Designing a minibinder against an RpiR family transcriptional regulator

Target, an RpiR family transcriptional regulator from Ligilactobacillus saerimneri (possibly a single domain of it): MNDQNIINVIYSKLAGMRPTDQKIAQVLLEDPTRAVDFTISQLARLATVSDASVTRFCKSLALTGFHQLKIELAKAANDQTNYYQQVNADNIQKSIG

Starting binder: SEEEEERRLMRLLIPMMKHFRRMLKAIDSSEAGSAKEKKRKKAKVRKKFRKMFENFARVIKERREREQQQ

Backbone model:
Amino acid sequence: MNDQNIINVIYSKLAGMRPTDQKIAQVLLEDPTRAVDFTISQLARLATVSDASVTRFCKSLALTGFHQLKIELAKAANDQTNYYQQVNADNIQKSIG
Amino acid sequence: SEEEEERRLMRLLIPMMKHFRRMLKAIDSSEAGSAKEKKRKKAKVRKKFRKMFENFARVIKERREREQQQ
Repeated sequence: MNDQNIINVIYSKLAGMRPTDQKIAQVLLEDPTRAVDFTISQLARLATVSDASVTRFCKSLALTGFHQLKIELAKAANDQTNYYQQVNADNIQKSIG
Repeated sequence: SEEEEERRLMRLLIPMMKHFRRMLKAIDSSEAGSAKEKKRKKAKVRKKFRKMFENFARVIKERREREQQQ
């Protein structure tokens, strides 16, 4: 299992988070692929928290800030998508060749 | 409030189940790995999910016990 996946990290910590952090996590976990495209203000508004609260949330996950959070979310989404695409692409190439 | 926290945790059970199912499906759909290797990977995923679910249940139980004492 991918223990470095940020989605798994958030789920593992979720029950122990402060309520403000849980509100942020809820928005992220409901649709992680869409969350990659959020600005910090969009996430804060959706979660009904301040921009500063989002930054504190990121730091509580041992991230430097919101930018790094978006990178980790994209990696988590890419791991699942690349796995499928890589397998499918290899099969198509072998069939052609 | 702790009532809001419980509701929030309960609402996140559905996304958690979807995430868990996607991980299992990705393992099954992989062309890499034998059936035995896939079974081992799925067992690890199931163990992590069970632990996360047990943590949710524990927090909900502890919250309800505090409310009964107040």

All structures and binding effects here are computed estimates, and only experiments could confirm them.

Mutant 1. The change was Pro15→Lys, in the binder's first helix. The starting design had no reliable pose on the target, so no contacts could be assigned to the proline. Predicted binding was weaker, and the mutant found no settled position either. Lysine usually suits a helix better than proline does, but that evidently was not enough.

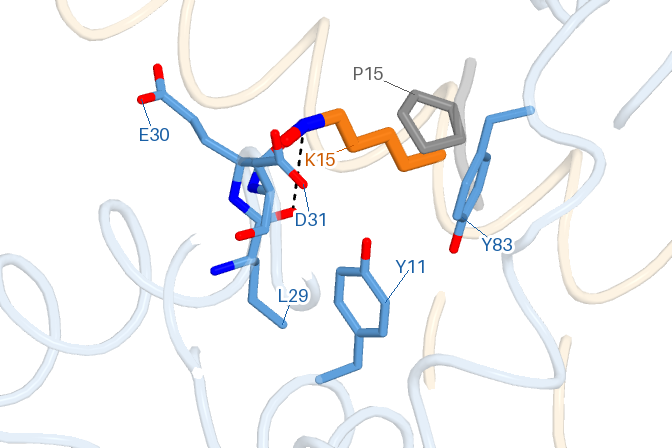
Pro15→Lys near target Tyr11, Leu29 and Glu30, with the old binder laid onto the new pose; in close-ups the old side chain is gray, the new one orange and the target's residues blue. These views use one predicted model apiece and draw its polar contacts as dashes; only those that persist from model to model count as bonds in the text.

Mutant 2. Arg8→Val replaced a first-helix residue that had no known partner in the starting design. The change was predicted to be harmless, though it brought no gain. The pose remained uncertain, and the long, charged side chain seemed dispensable at this stage.

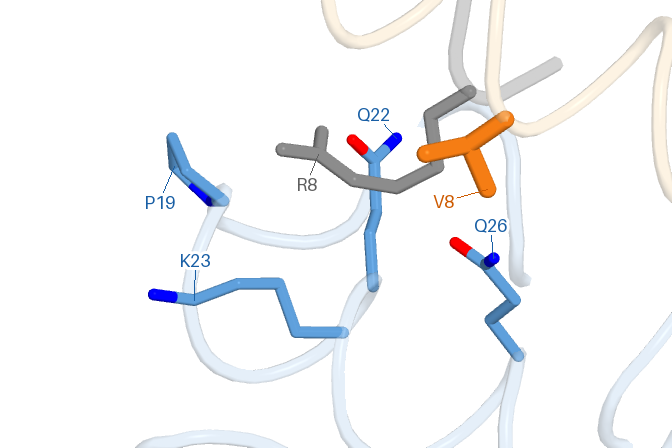
Arg8→Val, with target Pro19, Gln22, Lys23 and Gln26.

Mutant 3. Arg8→Gln + Leu9→Thr altered neighbors in the first helix, neither with established contacts. Together they were predicted to diminish binding. No dependable pose emerged, and the loss could not be assigned to either change alone.

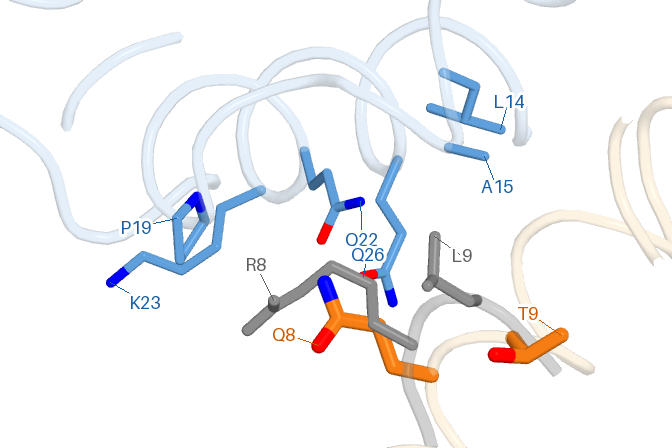
Arg8→Gln + Leu9→Thr, with target Leu14, Ala15, Pro19, Gln22, Lys23 and Gln26.

Mutant 4. Arg8→Glu reversed the charge at the same position, where the arginine's contacts were still unknown. This was predicted to be harmful. Since valine had been tolerated, gaining a negative charge may have mattered more than losing a positive one, but there was no trustworthy pose to check this against.

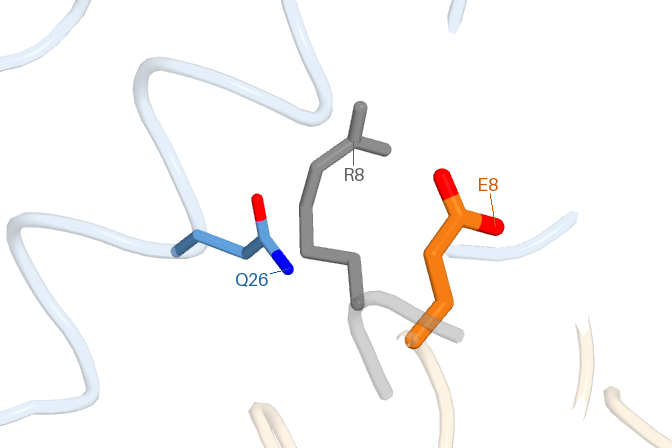
Arg8→Glu near target Gln26, with the old binder laid onto the new pose.

Mutant 5. Asn55→Phe put an aromatic ring in the second helix, in place of a small polar residue with no defined partner. Predicted binding weakened. The binder still lacked a clear position on the target, so no contacts explained the result.

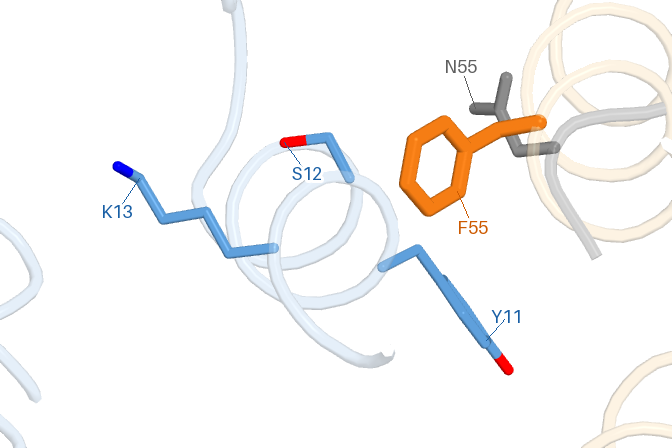
Asn55→Phe near target Tyr11, Ser12 and Lys13, with the old binder laid onto the new pose.

Mutant 6. Phe56→Lys changed the next residue of the second helix, whose contacts were likewise undefined. The change was predicted to destabilize the complex, and the pose stayed unresolved. A charged side chain may have removed nonpolar surface needed for folding or binding. The starting sequence remained the best design so far.

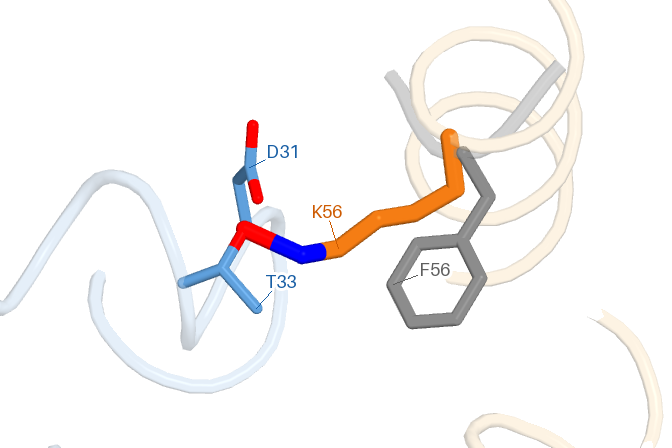
Phe56→Lys near target Asp31 and Thr33, with the old binder laid onto the new pose.

Mutant 7. Pro15→Leu returned to the first-helix proline, which had no assignable contacts. The modelled interface improved greatly, and the binder took up a well-defined pose. Leu15 packed against target Tyr11, Leu29 and Glu30, and made a hydrogen bond involving the backbone with Tyr11. Leucine probably both regularized the helix and filled a largely nonpolar site. Lysine could also have repaired the helix, so the nonpolar side chain appeared to matter. This became the best design so far.

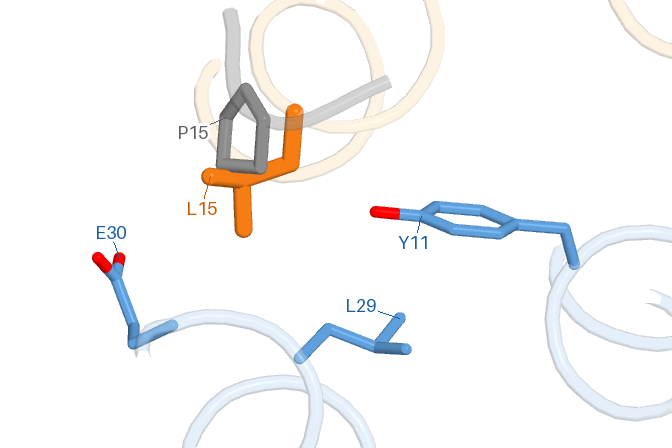
Pro15→Leu, with target Tyr11, Leu29 and Glu30.

Mutant 8. His19→Tyr + Met52→Asn changed a residue in each helix. Binder His19 had hydrogen-bonded to target Asn8 and rested on Tyr11, while binder Met52 had packed against target Tyr11 and Ser12. The pair was predicted to boost binding, and both changes were carried forward. Tyr19 packed on target Ile7, Asn8 and Tyr11 and hydrogen-bonded to Asn8 and Gln80, whereas Asn52 only grazed the methionine's former partners. As the pose shifted, binder Phe49 reached target Tyr11 and binder Lys48 lost a salt bridge to target Asp3. The larger ring at position 19 offered a plausible explanation, but neither change was tested alone.

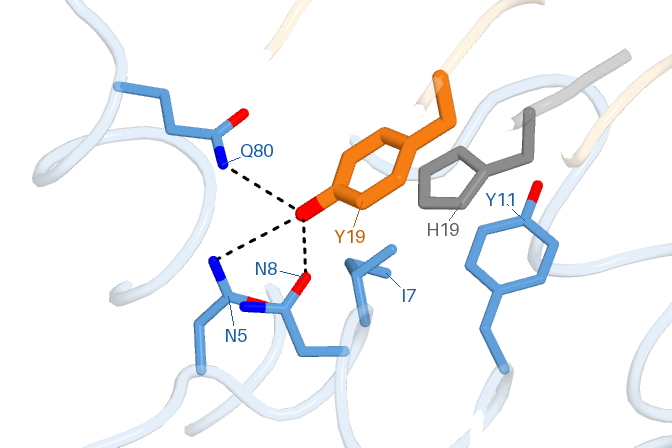
His19→Tyr, with target Asn5, Ile7, Asn8, Tyr11 and Gln80.

Mutant 9. Ser30→Ile changed a residue in the binder's loop that had lain against target Tyr83. Predicted binding was much weaker than for the best design so far. The binder no longer had a credible pose. A bulky, β-branched side chain may have crowded Tyr83 or prevented a loop shape that the small serine allowed.

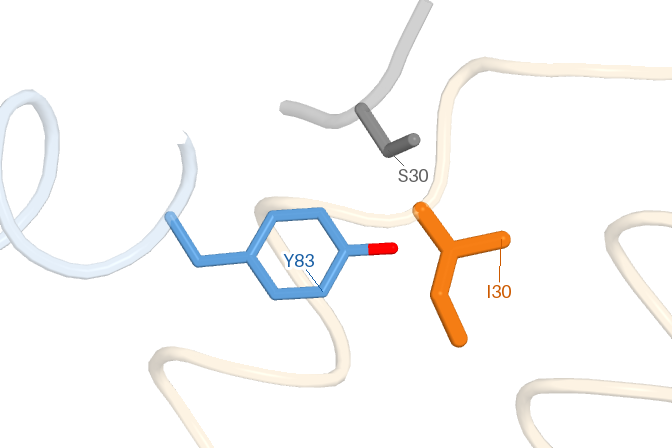
Ser30→Ile near target Tyr83, with the mutant laid onto the earlier design's pose.

Mutant 10. Leu15→Tyr enlarged the binder residue that had packed on target Leu29 and Glu30 and shared a backbone hydrogen bond with Tyr11. The modelled interface deteriorated sharply. Tyr15 kept those contacts and also reached target Gln26, but the pose moved. Binder Arg11 came to rest on Gln26 and lost its salt bridge to target Glu30, binder Phe49 left target Tyr11, and binder Arg8 drew away from the like-charged target Lys23. The ring was probably too large for a site that fitted leucine, so its extra contact came at a cost elsewhere.

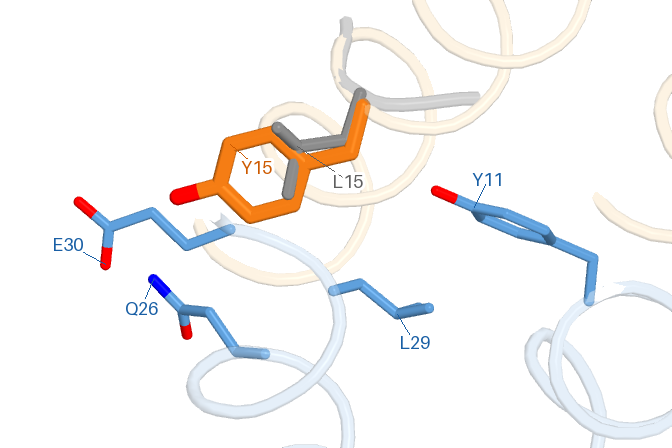
Leu15→Tyr, with target Tyr11, Gln26, Leu29 and Glu30.

Mutant 11. Leu12→Glu replaced a first-helix residue that had nestled against target Leu14, Gln22 and Gln26. The change was predicted to destabilize the complex severely, and no reliable pose remained. Although glutamines end in polar groups, their carbon stems can join a leucine to form a nonpolar surface. Burying a carboxylate there, with no positive partner among those residues, was probably too costly.

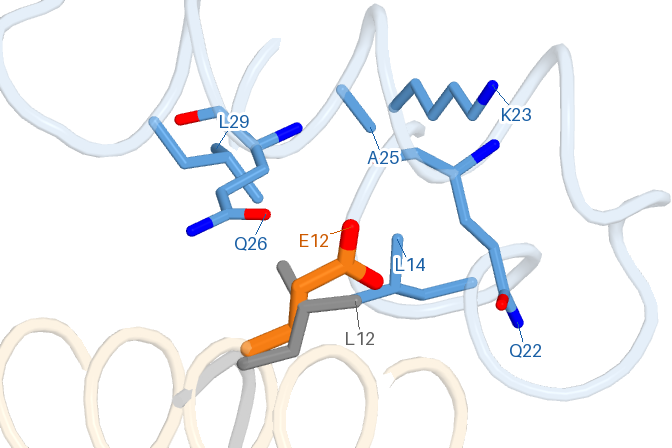
Leu12→Glu near target Leu14, Gln22, Gln26 and Leu29, with the mutant laid onto the earlier design's pose.

Mutant 12. Phe49→Val shortened a second-helix side chain that had leaned on target Tyr11. This was predicted to be harmful. Val49 made no lasting contact with the target, and in the shifted pose binder Phe20 met Tyr11 instead. Binder Ser30 left target Tyr83, and binder Arg8 moved away from target Lys23. Valine may have been too short to reach the target, or to support the packing between the binder's helices.

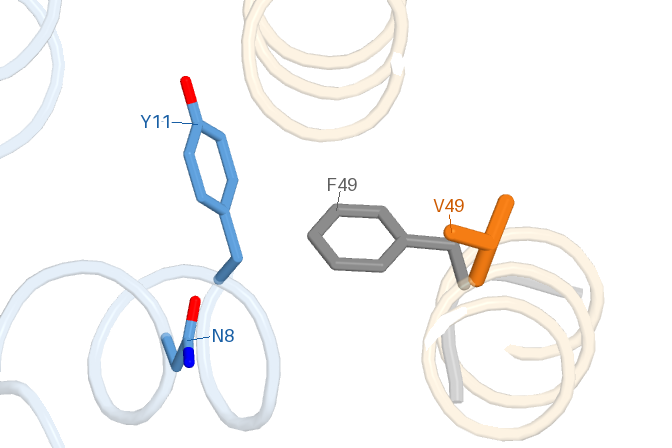
Phe49→Val, with target Asn8 and Tyr11.

Mutant 13. Phe56→Met changed the second-helix residue that by now sat on target Leu14 and Ala15. Predicted binding was stronger, making this the best design so far. Met56 kept the same partners while the pose adjusted: binder Arg11 packed on target Gln26, binder Ala26 on Tyr84, and binder Asn52 on Ser12. The contacts of binder Ser30 with Tyr83 and binder Phe49 with Tyr11 disappeared, so neither was essential in itself. Methionine, nonpolar unlike the lysine tried earlier and more flexible than phenylalanine, may have let the helices settle more comfortably.

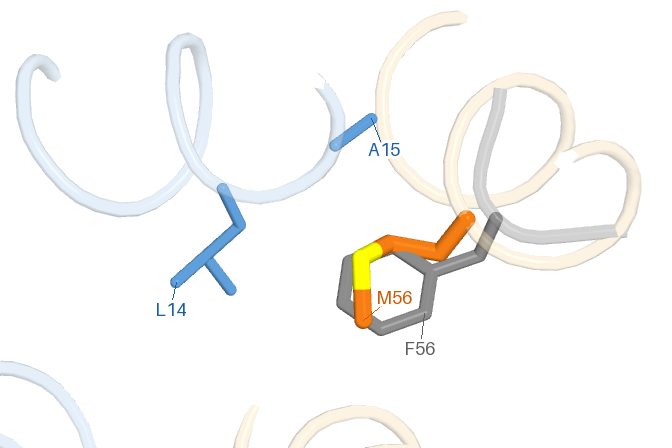
Phe56→Met, with target Leu14 and Ala15.

Mutant 14. Lys18→Arg + Arg22→Gln altered the first helix, where Lys18 had no persistent target contact and Arg22 only brushed target Tyr84. Predicted binding was essentially unchanged, and the pair was not kept. Neither new residue engaged the target steadily, and binder Ala26 lost touch with Tyr84. Both positions probably faced mostly solvent, where polar residues are easily exchanged.

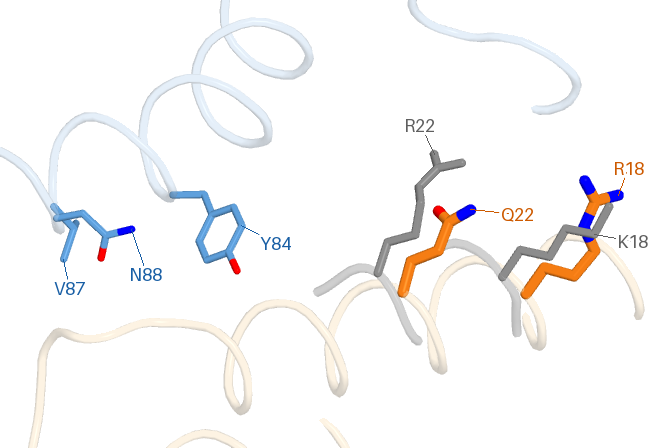
Lys18→Arg + Arg22→Gln, with target Tyr84, Val87 and Asn88.

Mutant 15. Met16→Ile replaced a first-helix residue that had packed against target Tyr11. The change was predicted to diminish binding greatly, and the binder's placement became uncertain. Both residues are nonpolar, so shape was the likelier cause. Isoleucine branches next to the backbone and may have been unable to lie along the tyrosine ring as the slender methionine did.

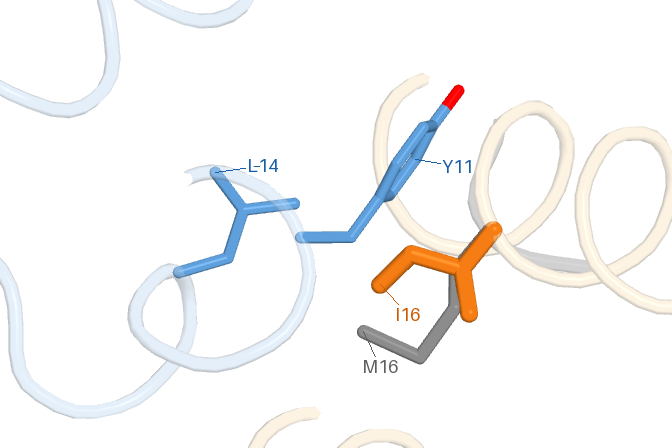
Met16→Ile, with target Tyr11 and Leu14.

Mutant 16. Lys25→Ala trimmed a first-helix side chain that had made no regular contact with the target. The change was predicted to be harmless but no more than that, and it was not kept. Ala25 also stayed clear of the target. Binder Arg11 stopped packing on target Gln26 and binder Ala26 on Tyr84, which suggested that these contacts contributed little.

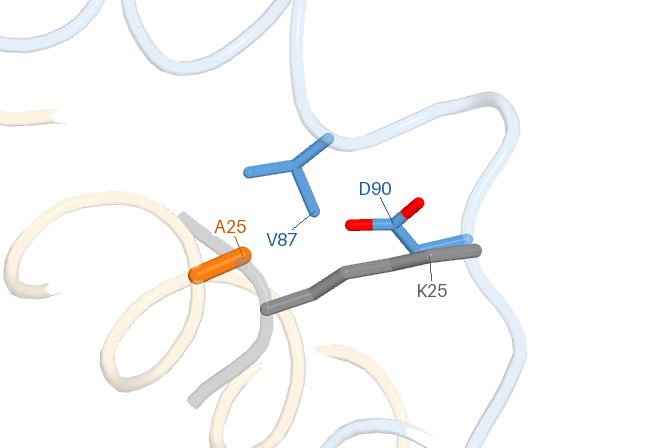
Lys25→Ala, with target Val87 and Asp90.

The best design overall was mutant 13, carrying Pro15→Leu + His19→Tyr + Met52→Asn + Phe56→Met. Its predicted binding was far stronger than that of the starting design, and its interface was modelled with confidence.

Final binder: SEEEEERRLMRLLILMMKYFRRMLKAIDSSEAGSAKEKKRKKAKVRKKFRKNFENMARVIKERREREQQQ

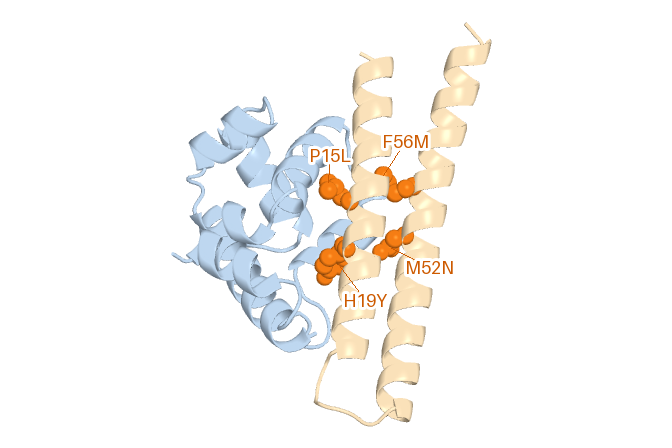
The whole final complex, with the target pale blue, the binder pale orange and the side chains that differ from the start as orange spheres.

Against this target, the predictions favored a closely fitted, mostly nonpolar face on the binder's first helix. Binder position 12 suited leucine, packed on target Leu14, Gln22 and Gln26. Position 15 suited leucine too, against target Leu29 and Glu30 and with a backbone hydrogen bond to Tyr11. Position 16 favored unbranched methionine on Tyr11. Tyrosine at 19, introduced together with asparagine at 52, covered target Ile7, Asn8 and Tyr11 and hydrogen-bonded to Asn8. Alongside this face, binder Arg11 formed a salt bridge with target Glu30.

In the second helix, the predictions favored flexible, nonpolar methionine at 56 over target Leu14 and Ala15, with binder Val59 also on Ala15 and Asn52 on Ser12. Phenylalanine was preferred to valine at 49, though it made no steady target contact in the final design. Binder positions 18, 22 and 25 tolerated the changes tried.

The predictions argued against charge at binder positions 12, 15 and 56, proline or a large ring at 15, and β-branched isoleucine at 16 or at loop position 30. Glutamate at 8 and phenylalanine at 55 were also disfavored, although both were tried only before the binder had a settled pose.